Interviewer: The target is an HTH-type transcriptional repressor KstR2 C-terminal domain-containing protein from Gammaproteobacteria.

Target sequence: MAGVTEPAEQLRRGINAHLQILVSGSDMVYVLLFEWRSLRGSARREMIKLRDRYESLWAAMLKLLAEQGVIRKDMDLELLRLIGLGALNWVATWFREEGRYSLEDIGDFVWRMIRSAVLEEREQRIIS

Starting minibinder sequence: MSRRRRRRRRRRRRRQRRAGSKLSPRELLKAYVNNGDAEAEKELALDMRDAYEDFFDGFEEALQ

A model of the two together, with the target as the first chain:
Amino acid sequence: MAGVTEPAEQLRRGINAHLQILVSGSDMVYVLLFEWRSLRGSARREMIKLRDRYESLWAAMLKLLAEQGVIRKDMDLELLRLIGLGALNWVATWFREEGRYSLEDIGDFVWRMIRSAVLEEREQRIIS
Amino acid sequence: MSRRRRRRRRRRRRRQRRAGSKLSPRELLKAYVNNGDAEAEKELALDMRDAYEDFFDGFEEALQ
């Protein structure tokens, strides 16, 4: 609770929103993320346009958080976005409603990693 | 129109389309890719747009 700013909370909520929509989309989301290269013509171009728009929203948020001193100054924001979203998207390949981990468990785990590795020291709160 | 109402409208449209469709998203992709099925392409494109609109809305809500 203490030491988490409103901007850092936006990042946490963005991660959880992405995960929620990811698993609610089932087979359609899988097609978008992992089989989109089979698309051709205008459908492929439109999918790329939609994907690029969504990626740009993330890029803009991460840039703003870095400018505000929330994200570490030495963080490569492009790699963070690519690897971070890649890791979140991979959850769609193994997540099961009846499985061992709830979506909340996954979101909390991801947030712990982000808080420790990505946020500036003053934005970190390690409960131990 | 609120994002919540737009999301409910998209879910209703998607459910309505799926009720009339016999093919899953992967089956639609195969029909499109393998056979050039124009109706499969159209259904797939609508489903893609709806899925990304959900992602857009979720991102916007996270900023609120």

Designer: All structures and binding changes here come from a model's predictions for each variant, not from measurements.

Interviewer: Can the L29F variant out-bind the starting sequence?

Designer: No, it is predicted to tie, so L29 stays. In the binder's second helix, this leucine rests against the target's S38 and L39. The larger phenylalanine also reaches target V31 and E35, but the wider contact brings no evident benefit.

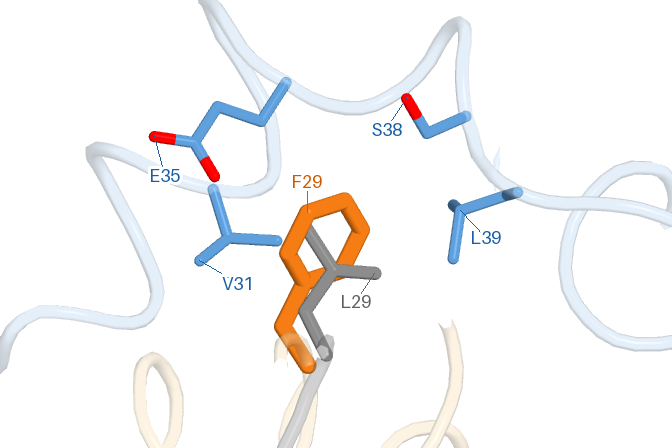
Binder substitution L29F beside target V31, E35, S38 and L39, with the old side chain gray, the new one orange and target residues blue. The close-ups each come from a single predicted structure, whose polar contacts are dashed; the discussion ignores those that don't recur across predictions.

Interviewer: I'm worried R26Y/G58M might wreck binding. Should I be?

Designer: Yes, binding is predicted to worsen greatly, and the pair is dropped. In the second helix, tyrosine settles against target Y30 and V31, which the arginine only grazes. In the third, methionine fills the space over target Q20 and I21 where glycine has no side chain, and binder F55 loses target L22. The added bulk may crowd the interface, but neither substitution can be singled out.

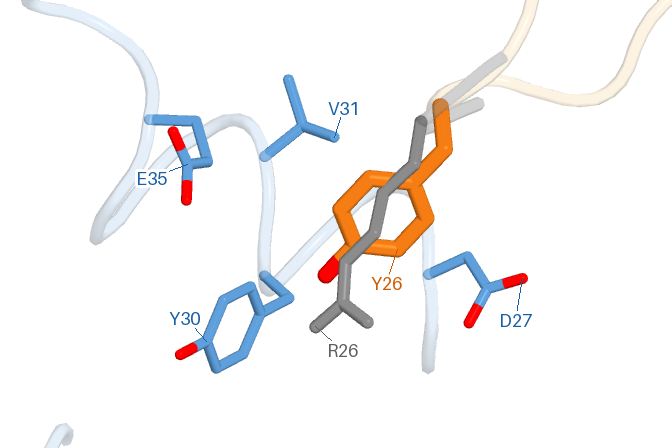
R26Y with target D27, Y30, V31 and E35.

Interviewer: Will the target be bound less tightly after L44K?

Designer: Yes, less tightly in the prediction, so L44 stays. This third-helix leucine lies against target M28, which lysine only brushes. Binder P25 also loses M28, and binder Y32 loses its hydrogen bond to the backbone of target R40. A charged side chain is probably a poor neighbour for that greasy methionine.

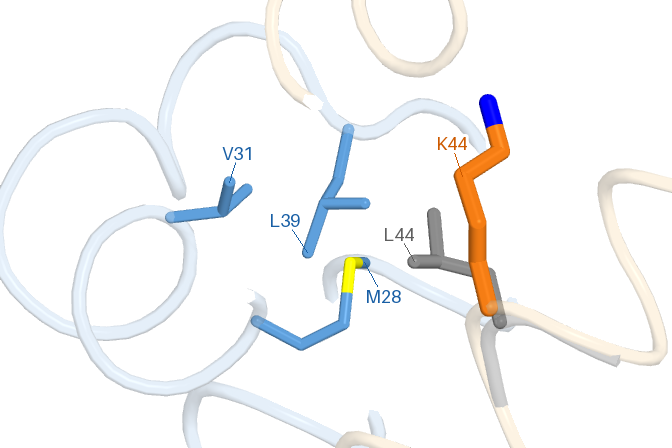
L44K with target M28, V31 and L39.

Interviewer: Does F59M/L63P reduce how well the binder holds the target?

Designer: Yes, the predicted hold is much reduced, and the pair is discarded. Both sit late in the third helix. Methionine keeps the phenylalanine's partners, target Y54, L57, W58 and M61. Proline gives up the leucine's contact and backbone hydrogen bond with target Q10, moving to R13, which binder A62 loses. Proline may disturb the helix end, though losing the aromatic ring could matter too.

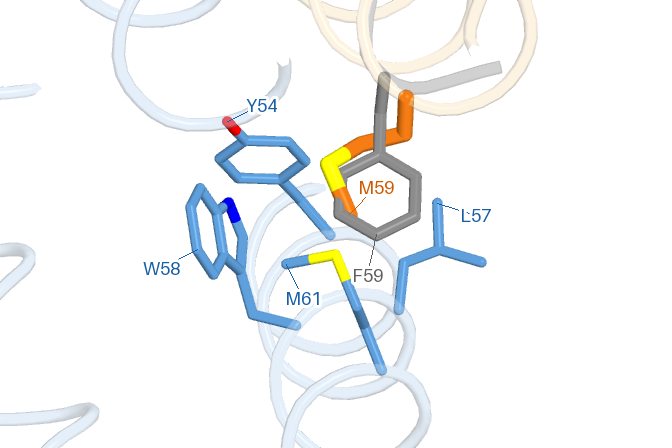
F59M with target Y54, L57, W58 and M61.

Interviewer: Can E61N give stronger binding than the parent sequence?

Designer: No, the model has them level, and E61 remains. Near the end of the third helix, the glutamate only skims target R13. The asparagine variant makes a backbone hydrogen bond to it, but neither that nor removing the charge seems to matter much.

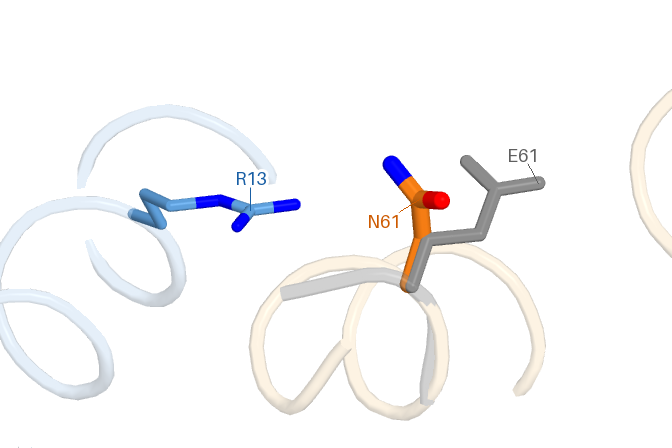
E61N with target R13.

Interviewer: Should I worry that R26M/F56Q might damage binding?

Designer: No, predicted binding is about unchanged, and the pair isn't kept. Methionine leans on target V31 and E35 more closely than the arginine does. Binder F56, in the third helix, covers target L50, R53 and Y54. Glutamine lets go of L50, reaches L57 and hydrogen-bonds to R53, while binder L63 loses its bond to target Q10. Gains and losses may cancel.

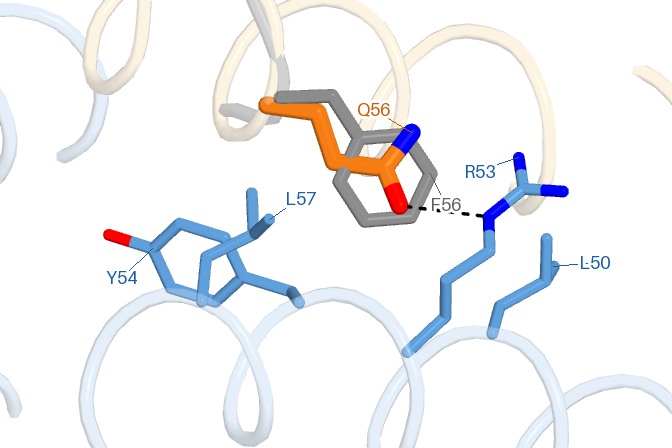
F56Q with target L50, R53, Y54 and L57.

Interviewer: Will the target be held less tightly after A45I/L63I?

Designer: No, more tightly by the prediction, and this becomes the parent sequence. Binder A45, in the third helix, has no stable partner, whereas isoleucine reaches target S42 and A43. At binder position 63, isoleucine preserves the leucine's contact and backbone hydrogen bond with target Q10. The new nonpolar contact at 45 is a plausible explanation, but the substitutions come together, so the credit can't be divided.

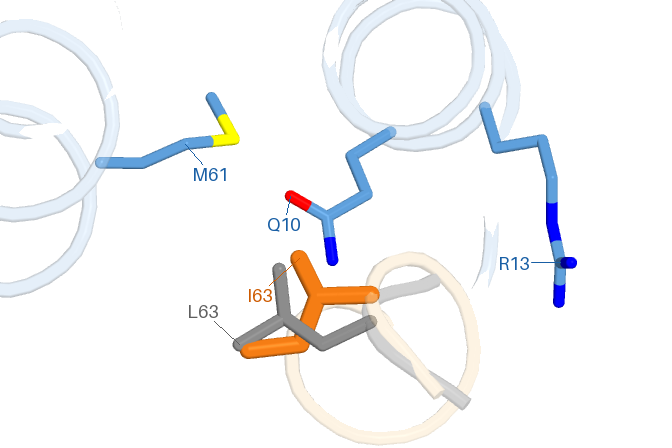
L63I with target Q10, R13 and M61.

Interviewer: Does A51Y loosen the binder's hold?

Designer: No, the predicted hold becomes firmer, and Y51 joins I45 and I63 in the parent sequence. This third-helix alanine scarcely reaches target M28, V29 and L32. Tyrosine nestles against them and S26, and hydrogen-bonds to the backbone of target L22. The ring probably fills a hydrophobic space that alanine leaves open.

The surroundings shift too. Binder S24 and the backbone of binder R26 gain hydrogen bonds to target D27. Binder R26 gives up a salt bridge with target E35, and binder L44 and D47 ease away from target M28.

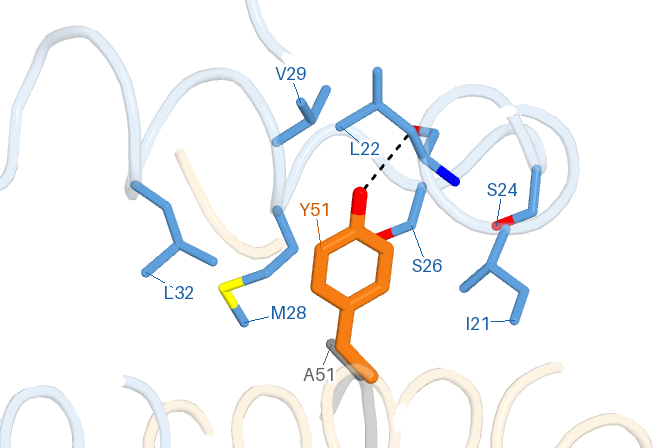
A51Y with target L22, S26, M28, V29 and L32.

Interviewer: Can the D47A/F55K variant out-bind this parent sequence?

Designer: No, a tie is predicted, and the pair is set aside. Both are in the third helix. Position 47 only grazes target M28 with either residue. Binder F55 lies among target H18, I21, L22 and Y54; lysine retains just I21 and Y54, and binder Y51 loses its bond to target L22. Lysine's hydrocarbon stem may partly replace the ring, or D47A may offset a loss.

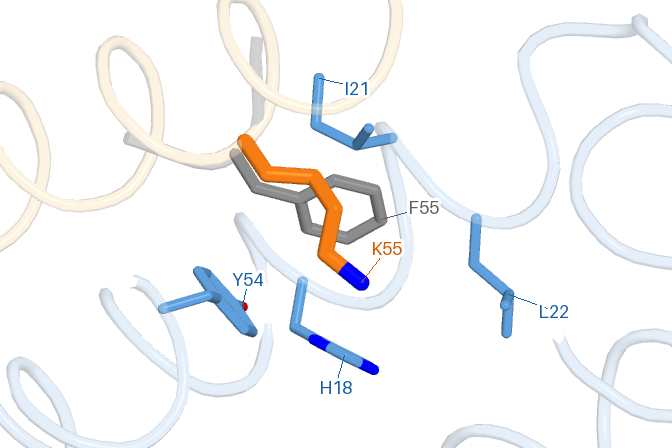
F55K with target H18, I21, L22 and Y54.

Interviewer: I'm worried about F55Y by itself. Should I be?

Designer: Yes, binding is predicted to worsen, so F55 stays. Tyrosine gains hydrogen bonds to target H18 and W58 but loses L22. Binder Y51 again loses its hydrogen bond, and binder F59 loses target Y54. The lysine variant also loses the L22 contacts yet ties, so those alone don't explain this. Perhaps fitting a hydroxyl on a rigid ring displaces its neighbours.

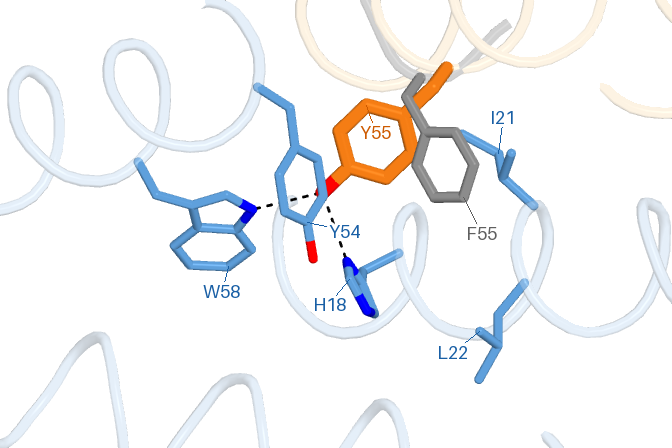
F55Y with target H18, I21, L22, Y54 and W58.

Interviewer: Will the target be bound less tightly after R26S?

Designer: No, about equally tightly in the model, and R26 is retained. The arginine now rests against target D27 and Y30. Serine gives up that packing, keeps the backbone hydrogen bond to D27 and adds one from its side chain. A long, positive side chain appears dispensable here.

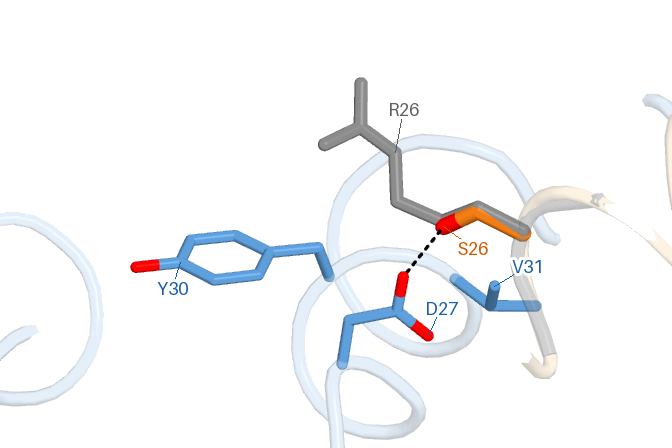
R26S with target D27, Y30 and V31.

Interviewer: Does A31L weaken the hold on the target?

Designer: No, the predicted hold is unaffected, and A31 stays. Neither residue at this second-helix position makes lasting contact with the target, so the extra hydrophobic surface seems to have no partner there.

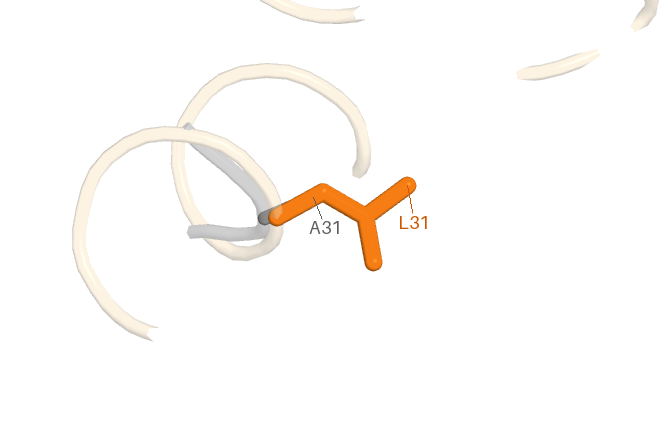
A31L, with no target residue close enough to be drawn.

Interviewer: Can the F59Y variant beat the parent sequence?

Designer: No, this round is a predicted tie, so F59 stays. Tyrosine hydrogen-bonds to the backbone of target L57 and keeps L57 and M61, but loses the phenylalanine's contact with Y54 and W58. Binder I63 also loosens against target Q10. The polar gain may just balance the lost packing.

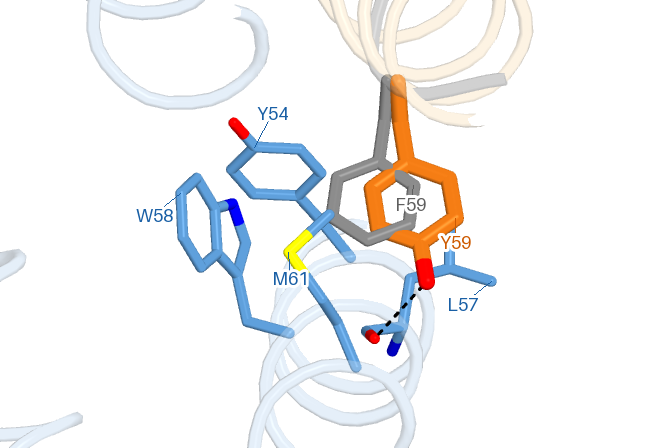
F59Y with target Y54, L57, W58 and M61.

Interviewer: Is there reason to fear K42R/Q64E?

Designer: No, it seems to leave predicted binding alone, and isn't carried forward. Binder position 42, in the third helix, has no steady partner as lysine or arginine. The terminal residue 64 only brushes target R13, and glutamate forms no salt bridge there despite the opposite charge.

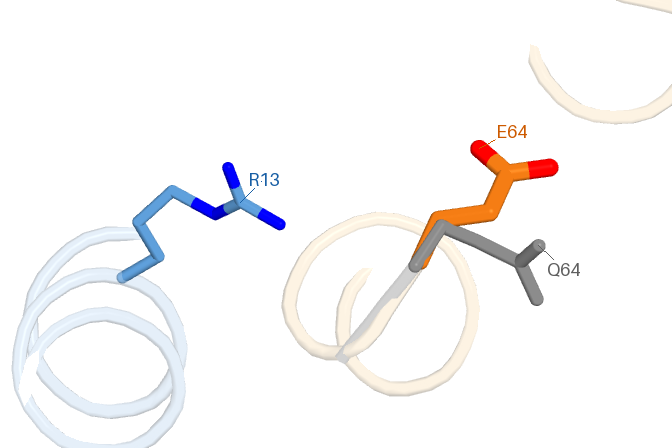
Q64E with target R13.

Interviewer: Will the target be bound less tightly after P25L/E41Q?

Designer: Yes, the model expects weaker binding, so both are dropped. Leucine keeps the proline's contacts with target D27 and M28, but binder S24 and R26 lose their hydrogen bonds to D27. In the third helix, glutamine loses the glutamate's bond to the backbone of target A43. Proline may usefully shape the start of the second helix, though this pair can't establish that.

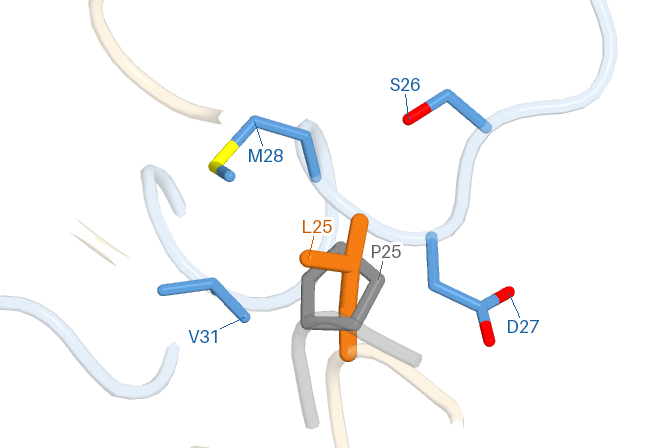
P25L with target S26, D27, M28 and V31.

Interviewer: Does E41R reduce the binder's hold?

Designer: No, the predicted hold is much the same, and E41 remains. Arginine also loses the bond to target A43, only skimming it and S42. That bond therefore looks dispensable, which points suspicion towards P25L in the previous round.

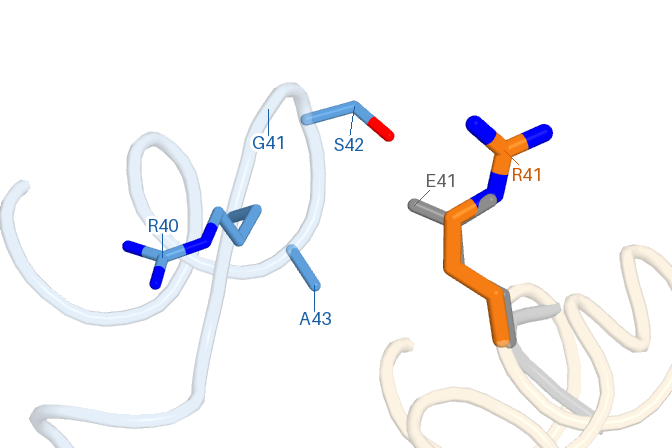
E41R with target R40, G41, S42 and A43.

Interviewer: Can the F59H/A62V variant out-bind the parent sequence?

Designer: No, they are predicted to tie, and the parent sequence stands. Like tyrosine, histidine bonds to the backbone of target L57 and loses Y54 and W58. Near the end of the third helix, valine keeps the alanine's contact and backbone bond with target R13 and adds Q10 and G14, while binder I63 loosens against Q10. Contacts seem to be traded with little net gain.

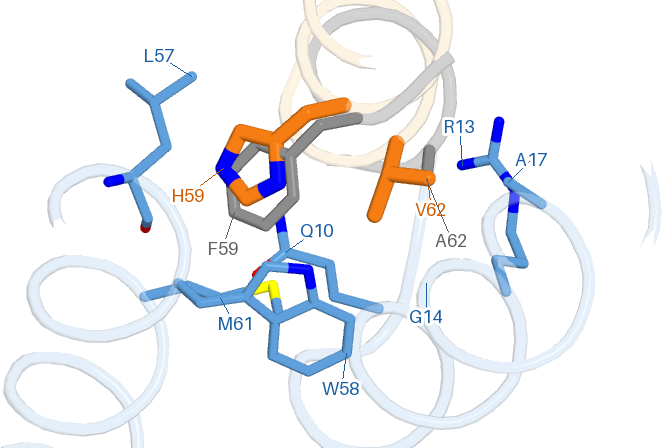
F59H/A62V with target Q10, R13, G14, L57, W58 and M61.

Interviewer: I'm worried L44Q/Y51F might spoil binding. Should I be?

Designer: Yes, binding is predicted to worsen, and the pair is rejected. Phenylalanine still covers target M28, V29 and L32, but swaps S26 for G25 and has no hydroxyl to bond with L22. Binder R26 loses its backbone bond to target D27. Glutamine, like the leucine, only grazes target M28 and L39, but is more polar. Either substitution could be responsible.

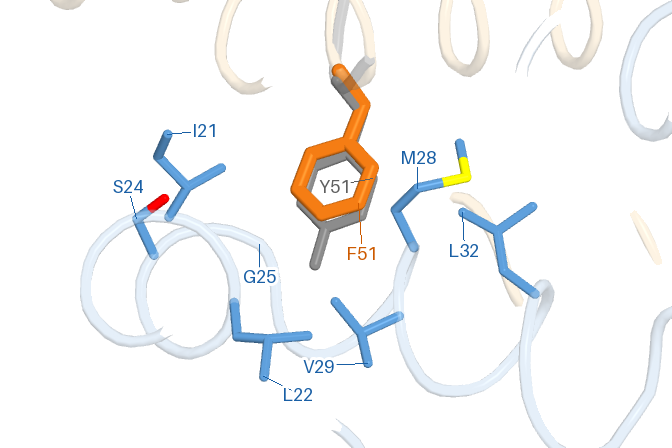
Y51F with target L22, G25, M28, V29 and L32.

Interviewer: Will the target be bound less tightly after Y51I/Q64K?

Designer: Yes, less tightly in the prediction, so neither is kept. Isoleucine retains target M28, V29 and L32 but loses S26 and the bond to L22. Binder S24 and R26 lose their bonds to target D27. The terminal lysine makes a backbone hydrogen bond to target T5, where the glutamine only brushes R13. Losing tyrosine's reach is the likelier cause, though it isn't isolated.

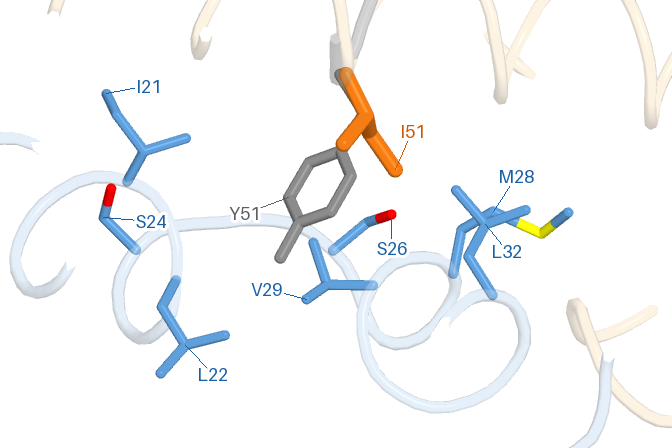
Y51I with target L22, S26, M28, V29 and L32.

Interviewer: Which design comes out best overall?

Designer: The one carrying A45I/A51Y/L63I. It is predicted to bind far better than the start, with a confidently modelled interface.

Final sequence: MSRRRRRRRRRRRRRQRRAGSKLSPRELLKAYVNNGDAEAEKELILDMRDYYEDFFDGFEEAIQ

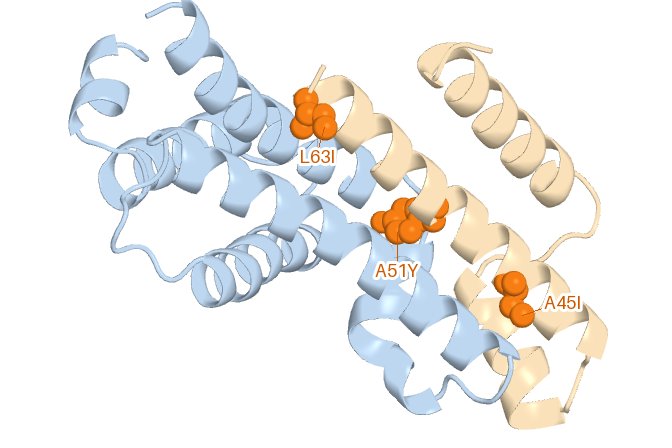
The final complex, with the target pale blue, the binder pale orange and side chains that differ from the start as orange spheres.

Interviewer: What does this target want from a binder?

Designer: The predictions favor a largely hydrophobic, aromatic face on the binder's third helix. The clearest preference is tyrosine at binder position 51, covering target M28, V29 and L32 and reaching the backbone of L22. Binder M48, Y52, F55, F56 and F59 extend that face over target I21, L50, Y54 and W58, with position 59 also accepting tyrosine. Isoleucines at binder 45 and 63 are favored as a pair.

Around the edges, binder R49 and E53 form salt bridges with target E46 and R53, though their worth is untested. Binder S24 and the backbone of R26 bond to target D27, probably helped by binder P25. Binder positions 31, 41 and 61 tolerate the substitutions tried.

The predictions disfavor lysine at binder 44, tyrosine at 55 and, from paired substitutions only, replacing P25 or Y51. They count most heavily against R26Y/G58M and F59M/L63P. Filling open hydrophobic space looks more promising than adding hydrogen bonds at the expense of existing packing.